# Swaps at the surface of an AIG2-like protein: what does this target favor in a binder?

The target is the gamma-glutamylcyclotransferase AIG2-like domain-containing protein from Gammaproteobacteria.

Target sequence: MERLFIYGSLGPGRKNHHVVEVIPGIWEAATAKGKLQYEGWGAELGFPGFVPVQDGEDGEEVQGFLLSSEELSAYWAILDEFEGSEYERIEITVKTENGEIVTASIYSLRQLNT

Starting design, a minibinder: LSEEARERVVRDMRERLRRAEEKLREFVEGGPEGADLALANLAQIPFVLDELGYPEYERAYDEARRAHRRGASREEIRRLAEETIRRFREGLSR

In silico complex, binder last:
Amino acid sequence: MERLFIYGSLGPGRKNHHVVEVIPGIWEAATAKGKLQYEGWGAELGFPGFVPVQDGEDGEEVQGFLLSSEELSAYWAILDEFEGSEYERIEITVKTENGEIVTASIYSLRQLNT
Amino acid sequence: LSEEARERVVRDMRERLRRAEEKLREFVEGGPEGADLALANLAQIPFVLDELGYPEYERAYDEARRAHRRGASREEIRRLAEETIRRFREGLSR
């Protein structure tokens, strides 16, 4: 079982949901601790990027959706291409709507050089 | 959008076009995942073009995506993806 936390345009009802809607799995509302930053090309058009919090920092509860699927491994290459070089796939802790704590992948803003 | 912000957005979308062409070339050469990866790189561009005032470009992308989903021939997918790339390059130059 692999999990993807989705906080942006891939979410249900959003513009790019068609990218993930073909993945068989279970969708549920969820939150993750972090920050949404409006940086990069997407910021000019309202695309936020997730940034995890550092040790000791308070984060915000970022609202999103959790996709749980046994077949996610077949889609990681597609998702990586869709998100592009400004994002990296990392693991975070996510809280489901029923309070369960799970580990999931998320596309986080890649730290920029210089 | 300021002129600088527009140029930045367009530059990033053009890089996605470059990657899509690379993956499509791999698909033509027999790579099993090239069509999926090419389409993944194209997916954001019609949204961006719509936000810039040009909603008409989404149709070409939708045609290519639907053809791929239904299992169209490799030649049909190649043709539709190449046309989509041509259209997006045109739109991003406006």

Every structure and binding effect described here is computed by a model; none has been measured in a laboratory.

## 1. Variant A43G/V48M

What happens when two helix 2 residues of the starting design, the first working design, change together: Ala43 to glycine and Val48 to methionine?

Result: The pair is predicted to diminish binding, so the working design stays as it is. Binder Ala43 rests against target Phe82, while Gly43 only grazes Phe82 and Asn16. Val48 touches target Trp41 and Leu45; Met48 keeps only Trp41. Binder Val9, Asp12 and Met13 also lose their contacts with Trp41. Glycine has no side chain to fill space, which may contribute, but the two swaps cannot be separated.

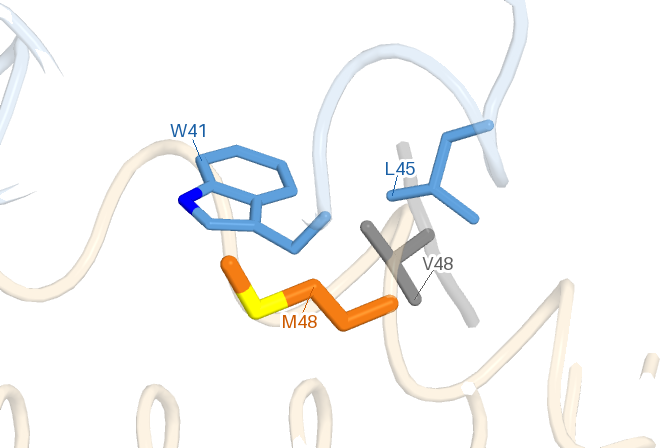
Close-up of V48M with the target's Trp41 and Leu45; the old side chain is gray, the new one orange and the target's residues blue. These views use one predicted model apiece and draw its polar contacts as dashes; only those that persist from model to model count as bonds in the text.

## 2. Variant K23P

Can Lys23, on the binder's helix 1, be replaced by proline?

Result: Predicted binding is weaker, and the swap is not kept. Lys23 makes only slight contact with target Glu81, and Pro23 makes no lasting contact at all. Binder Asn41 gains a contact with Glu81, but this does not rescue the ranking. Proline fits poorly inside a helix, so the likely cost is to the binder's own shape.

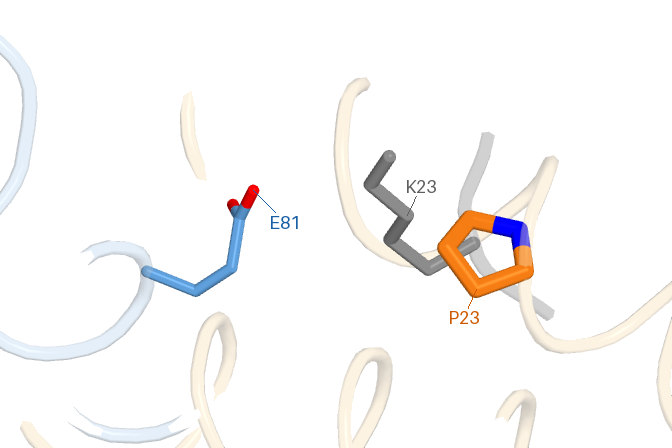
Close-up of K23P with the target's Glu81.

## 3. Variant R19L/Y61V

How does the working design respond when Arg19 on helix 1 becomes leucine and Tyr61 on helix 3 becomes valine?

Result: This variant ranks far lower, and neither swap is carried forward. In the working design Arg19 lightly touches target Glu81, and Tyr61 lies against target His18. With both swaps the model finds no placement it can trust, so there are no new contacts to read. Losing a positive charge near Glu81 and an aromatic ring near His18 may both matter, but the pair does not show which counts more.

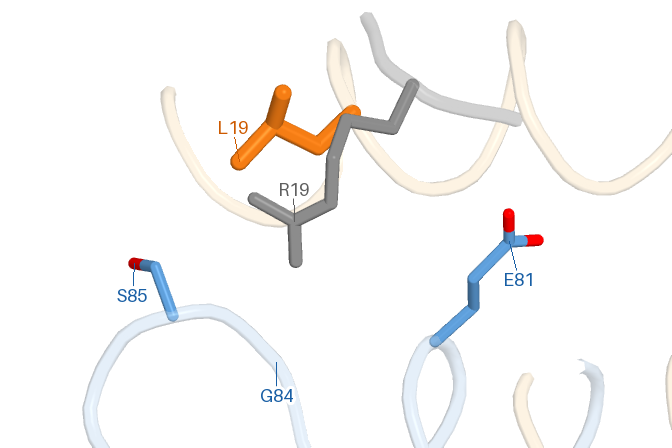
Close-up of R19L with the target's Glu81, Gly84 and Ser85.

## 4. Variant Y61D

What if Tyr61 on helix 3 changes alone, to aspartate?

Result: The predicted effect is close to neutral, and the working design is unchanged. Asp61 loses the contact with target His18, and binder Arg69 loses its salt bridge with target Glu21. Binder Asn41 gains a contact with Glu81. Whether that gain offsets the losses is not something the contacts can settle.

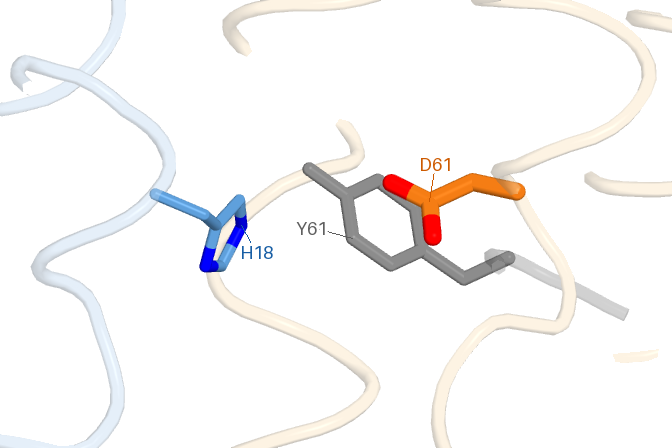
Close-up of Y61D with the target's His18.

## 5. Variant R16K/A40Y

Do a lysine in place of Arg16 on helix 1 and a tyrosine in place of Ala40 on helix 2 suit the working design?

Result: By the model, this variant is much less likely to bind, and both swaps are dropped. Arg16 hydrogen-bonds to the backbone of target Phe82 and Glu83, while Ala40 sits against Ile78, Glu81 and Phe82. The variant has no reliable predicted placement. Tyrosine is far bulkier than alanine and may not fit there, though the lysine could share the blame.

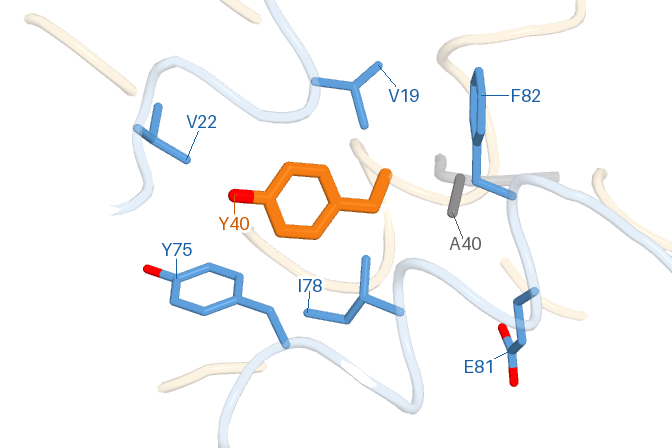
Close-up of A40Y with the target's Val19, Val22, Tyr75, Ile78, Glu81 and Phe82.

## 6. Variant D12H

What does histidine do in place of Asp12, on helix 1?

Result: D12H is predicted to boost binding and becomes part of the working design. Asp12 touches target Trp41 but also places a negative charge close to target Glu86. His12 keeps the Trp41 contact without that negative charge, and relief of the repulsion is a plausible reason for the gain. Elsewhere, binder Arg16 now hydrogen-bonds to the backbone of Glu81, and Arg19 and Asn41 settle against Glu81. Some contacts made by Val9, Leu37 and Ala40 are lost.

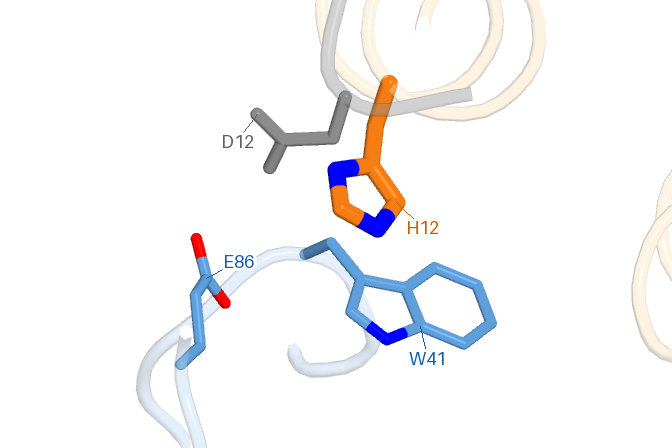
Close-up of D12H with the target's Trp41 and Glu86.

## 7. Variant K23Q/L37V

With His12 in place, can Lys23 on helix 1 become glutamine while Leu37 on helix 2 becomes valine?

Result: The variant ranks lower, and the working design stands. Gln23 gains a hydrogen bond to target Glu81. Val37 keeps Glu81 and picks up Ala77, but gives up Ile78. Binder Arg19 and Asn41 lose contacts with Glu81, and Tyr61 loses a hydrogen bond to His18. Valine is smaller than leucine and may fill the site near Ile78 less well, but the two swaps are not tested apart.

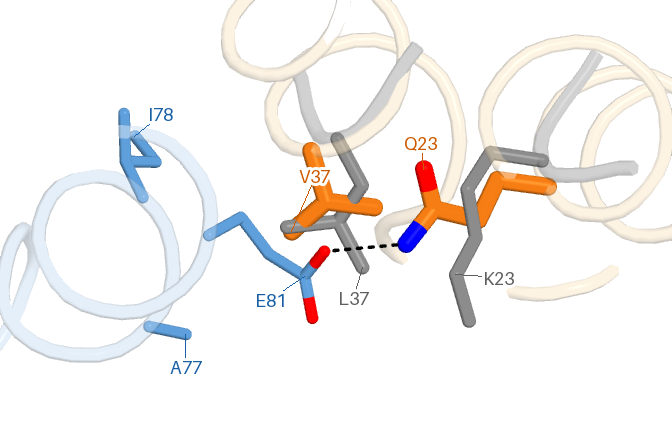
Close-up of L37V and K23Q with the target's Ala77, Ile78 and Glu81.

## 8. Variant A43L

Would a larger nonpolar residue, leucine, serve better than Ala43 on helix 2?

Result: Predicted binding is weaker, and alanine stays. Leu43 keeps the contact with target Phe82 and adds Val19, while binder Leu37 gains Ala77. Yet Tyr61 loses its hydrogen bond to His18. More nonpolar contact does not help here, perhaps because the extra bulk shifts the binder slightly.

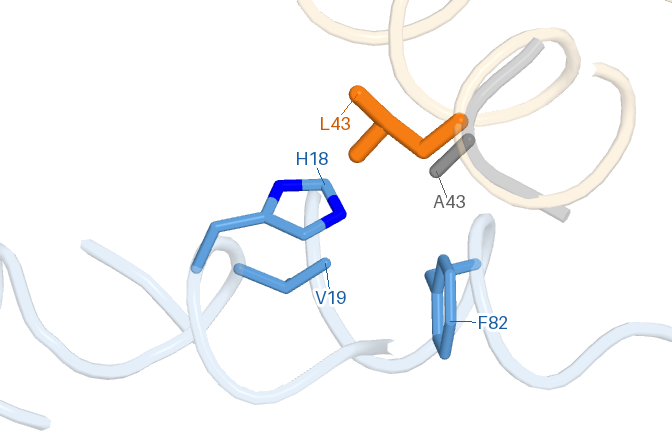
Close-up of A43L with the target's His18, Val19 and Phe82.

## 9. Variant Q44K

Does a positive charge help at position 44, where helix 2 carries glutamine?

Result: The model sees no clear difference, so Gln44 remains. Both residues lie against target Trp41 and Phe82. Gln44's hydrogen bond to Asn16 gives way to one from Lys44 to the backbone of Phe82. One polar contact replaces another, which fits the flat outcome.

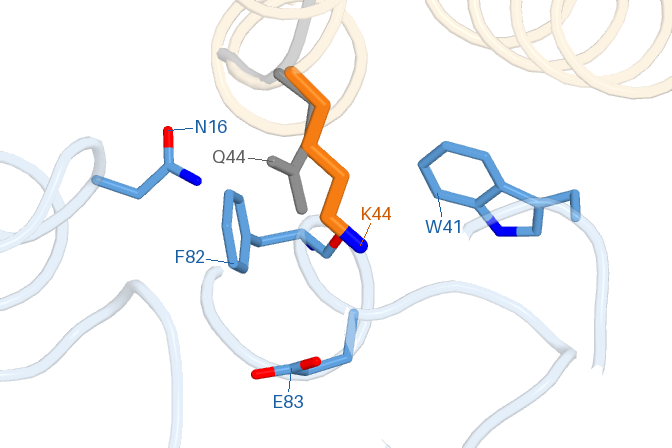
Close-up of Q44K with the target's Asn16, Trp41, Phe82 and Glu83.

## 10. Variant V10A/R18E

What follows from changing two helix 1 residues, Val10 to alanine and Arg18 to glutamate?

Result: Predicted binding holds about level, and the swaps are not adopted. None of the four side chains, old or new, has a lasting contact with the target. Elsewhere, binder Glu51 gains target Leu45 and Leu1 loses it. Positions away from the interface would be expected to matter little, and that matches.

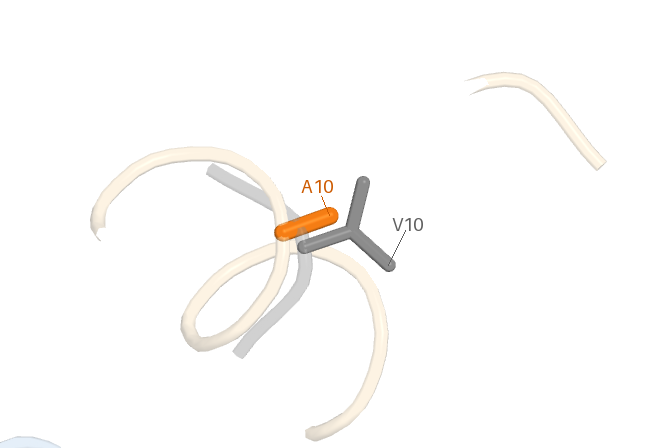
Close-up of V10A, with no target residue near enough to be drawn.

## 11. Variant R16A/Y61D

How does the working design fare with alanine for Arg16 on helix 1 and aspartate for Tyr61 on helix 3?

Result: The predicted effect is negative, and neither swap is kept. Arg16 loses its hydrogen bonds to the backbone of target Glu81 and Phe82, and Tyr61 loses its hydrogen bond to His18. Binder Gln44 gains a hydrogen bond to the backbone of Phe82, without making up the difference. Y61D alone is near neutral in the earlier design, so the loss of Arg16 is the likelier cause, though not a proven one.

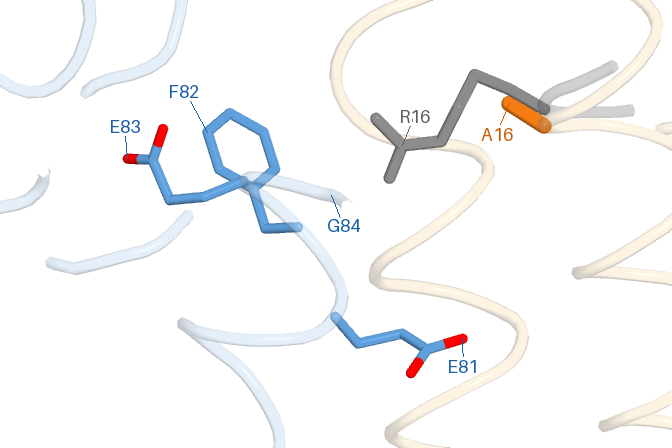
Close-up of R16A with the target's Glu81, Phe82, Glu83 and Gly84.

## 12. Variant E33M/L37M

Can methionine replace both Glu33, in a loop, and Leu37, on helix 2?

Result: The ranking barely moves, and the working design is left alone. Met33 reaches target Ile78, which Glu33 does not touch. Met37 keeps Leu37's contacts with Ile78 and Glu81 and adds Ala77. The added contacts bring no clear predicted benefit, and the model's picture does not say why.

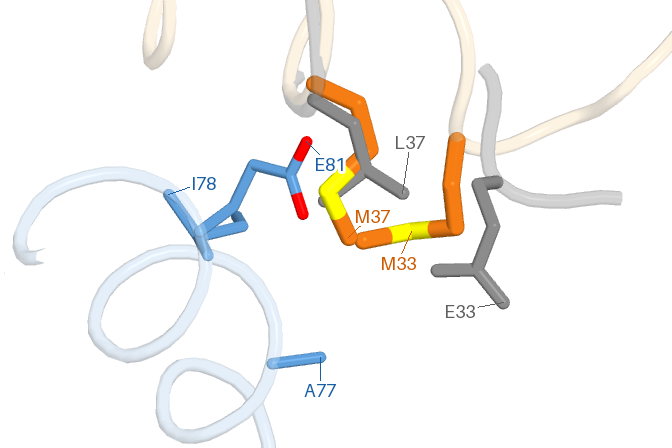
Close-up of L37M and E33M with the target's Ala77, Ile78 and Glu81.

## 13. Variant R8N

Is Arg8, on helix 1, replaceable by asparagine?

Result: Predicted binding is essentially unchanged, and Arg8 stays. Arg8 forms a salt bridge with target Glu44, whereas the uncharged Asn8 makes no lasting contact. This salt bridge seems to contribute little, perhaps because it is exposed to water.

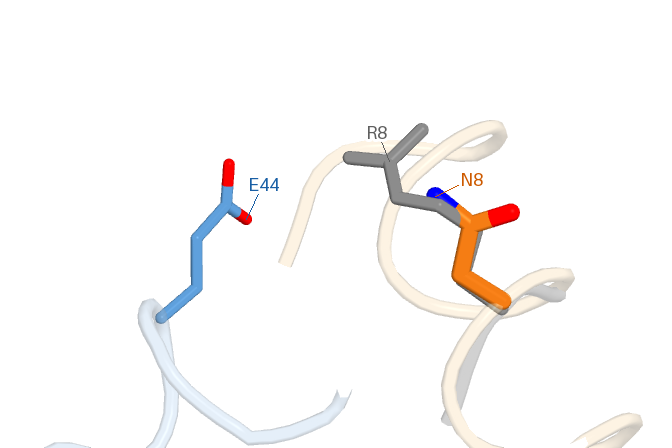
Close-up of R8N with the target's Glu44.

## 14. Variant L1M/F47M

What do two methionines do, one for Leu1 in the opening loop and one for Phe47 on helix 2?

Result: This variant is more likely to bind, by the model, and both swaps enter the working design. Met1 keeps the contacts with target Glu44 and Leu45, and Met47 keeps those with Lys15 and the target's own Phe47. Binder Gln44 gains a hydrogen bond to the backbone of Phe82. The contacts hardly explain the improvement, and the two swaps share the credit.

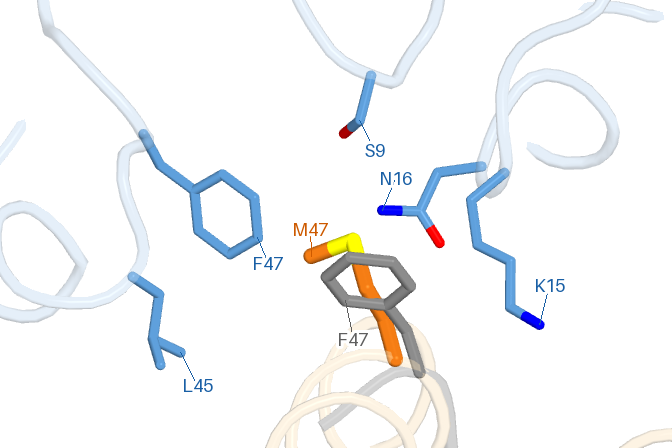
Close-up of F47M with the target's Ser9, Lys15, Asn16, Leu45 and Phe47.

## 15. Variant R16Y/Q44V

Could tyrosine stand in for Arg16 on helix 1 while valine replaces Gln44 on helix 2?

Result: Predicted binding is far weaker, and the working design is retained. Arg16 and Gln44 both hydrogen-bond to the target's backbone, Arg16 at Glu81 and Phe82 and Gln44 at Phe82. The model offers no trustworthy placement for the variant. Valine's side chain cannot hydrogen-bond, and tyrosine lacks arginine's positive charge; either loss may contribute.

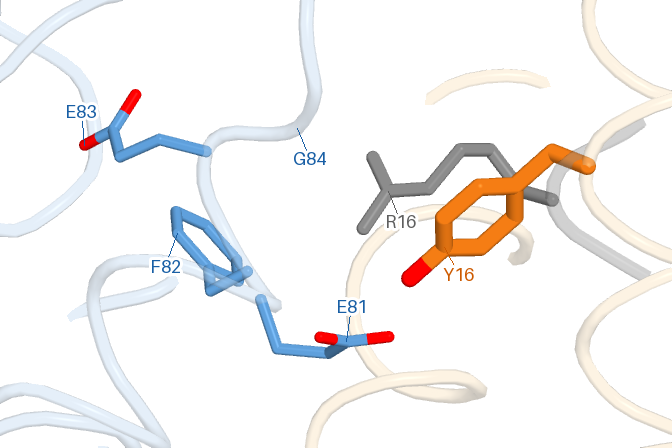
Close-up of R16Y, laid onto the earlier design's pose, with the target's Glu81, Phe82, Glu83 and Gly84.

## 16. Variant P46A

Does it matter if Pro46, within helix 2, becomes alanine?

Result: The predicted effect is positive, and P46A joins the working design. Neither residue has a lasting contact with the target. Binder Glu51 gains a contact with target Phe47, while Tyr61 loses its hydrogen bond to His18. Alanine suits a helix better than proline, so a steadier helix 2 is a reasonable inference.

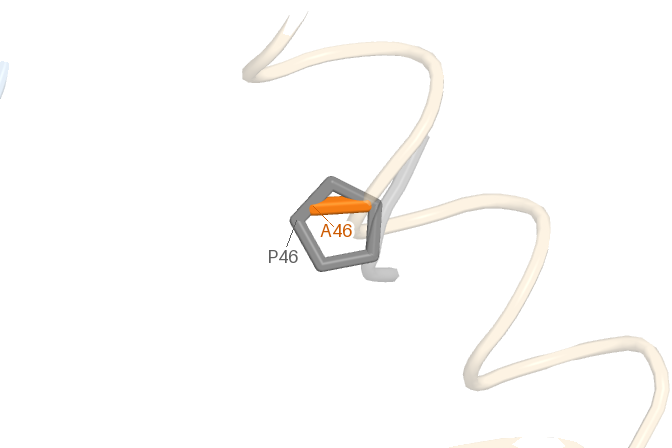
Close-up of P46A, with no target residue near enough to be drawn.

## 17. Variant Y61H

Is histidine a good substitute for Tyr61 on helix 3?

Result: The variant ranks lower, and tyrosine stays. Tyr61 lies against target His18, while His61 only brushes it. Lost contact is a tempting reason, but Asp61 loses it completely at little predicted cost in the earlier design, so the contacts leave this result partly unexplained.

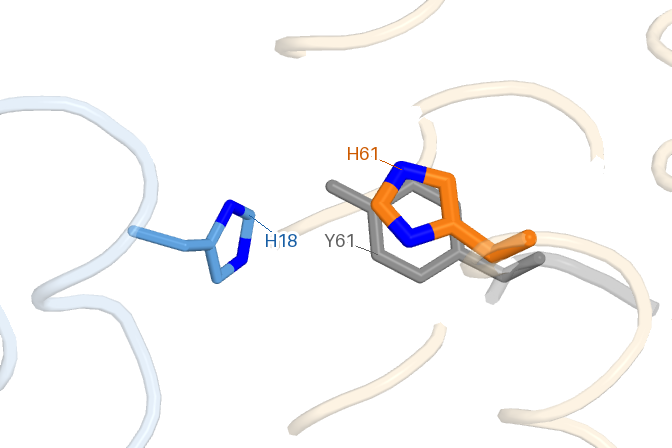
Close-up of Y61H with the target's His18.

## 18. Variant R16T

What if Arg16 on helix 1 changes alone, to threonine?

Result: R16T is predicted to diminish binding greatly, and arginine is kept. Thr16 loses the hydrogen bonds to the backbone of target Glu81 and Phe82 and makes no lasting contact. Binder Gln44 gains Trp41, which is not enough. Threonine is shorter and uncharged, so it probably cannot replace arginine beside this acidic stretch.

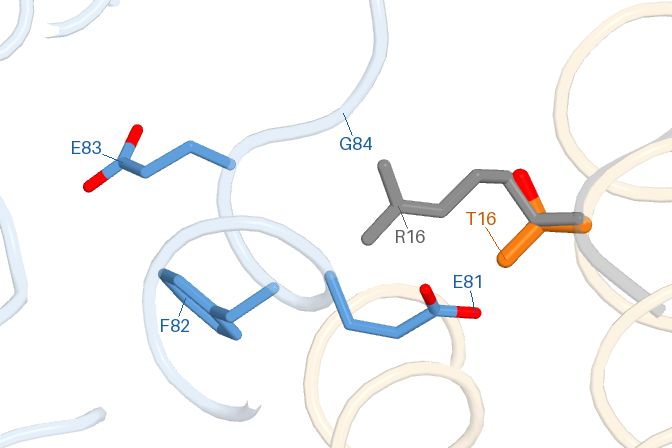
Close-up of R16T with the target's Glu81, Phe82, Glu83 and Gly84.

## The final design

The best design overall carries L1M, D12H, P46A and F47M, and its predicted binding is far stronger than the starting design's.

Final design: MSEEARERVVRHMRERLRRAEEKLREFVEGGPEGADLALANLAQIAMVLDELGYPEYERAYDEARRAHRRGASREEIRRLAEETIRRFREGLSR

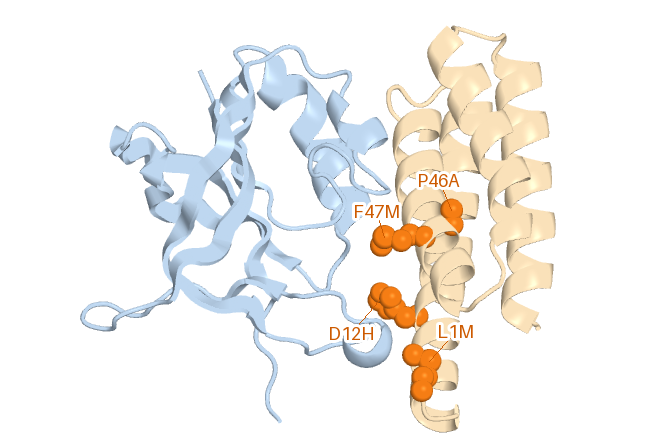
The whole final complex, with the target pale blue, the binder pale orange and the side chains that differ from the start shown as orange spheres.

## What does this target want from a binder?

The predictions favor arginine at binder position 16 above all. Its side chain hydrogen-bonds to the backbone of target Glu81 and Phe82, and threonine alone costs a great deal. Lysine, alanine and tyrosine also rank lower there, though each is tested alongside another swap.

Around Trp41, position 12 does better with histidine than with aspartate, so a negative charge near Glu86 is best avoided. Against Phe82, position 43 favors small alanine: leucine ranks lower alone, and glycine ranks lower in a pair. Position 40 also holds alanine, and tyrosine there fails alongside R16K. Position 44 accepts glutamine or lysine, both able to hydrogen-bond.

Position 37 calls for a nonpolar side chain near Ile78. Leucine serves, methionine is neutral in its pair, and valine is doubtful. Methionines at positions 1 and 47 are favored together, lying against Leu45 and Phe47 respectively, but their separate value is unknown. Tyrosine remains the choice at position 61 beside His18, with some doubt, since histidine ranks lower while aspartate alone is near neutral.

The helices matter too: proline is disfavored at position 23, and replacing it at position 46 helps without any direct contact. Not every contact earns its place, as the salt bridge from Arg8 to Glu44 can go at little predicted cost. In the final model, binder Asp50 and Glu58 pair with target Lys15, and Arg19 pairs with Glu81. These charge matches look sensible, but no swap tests either acid, and Arg19 is changed only together with Tyr61.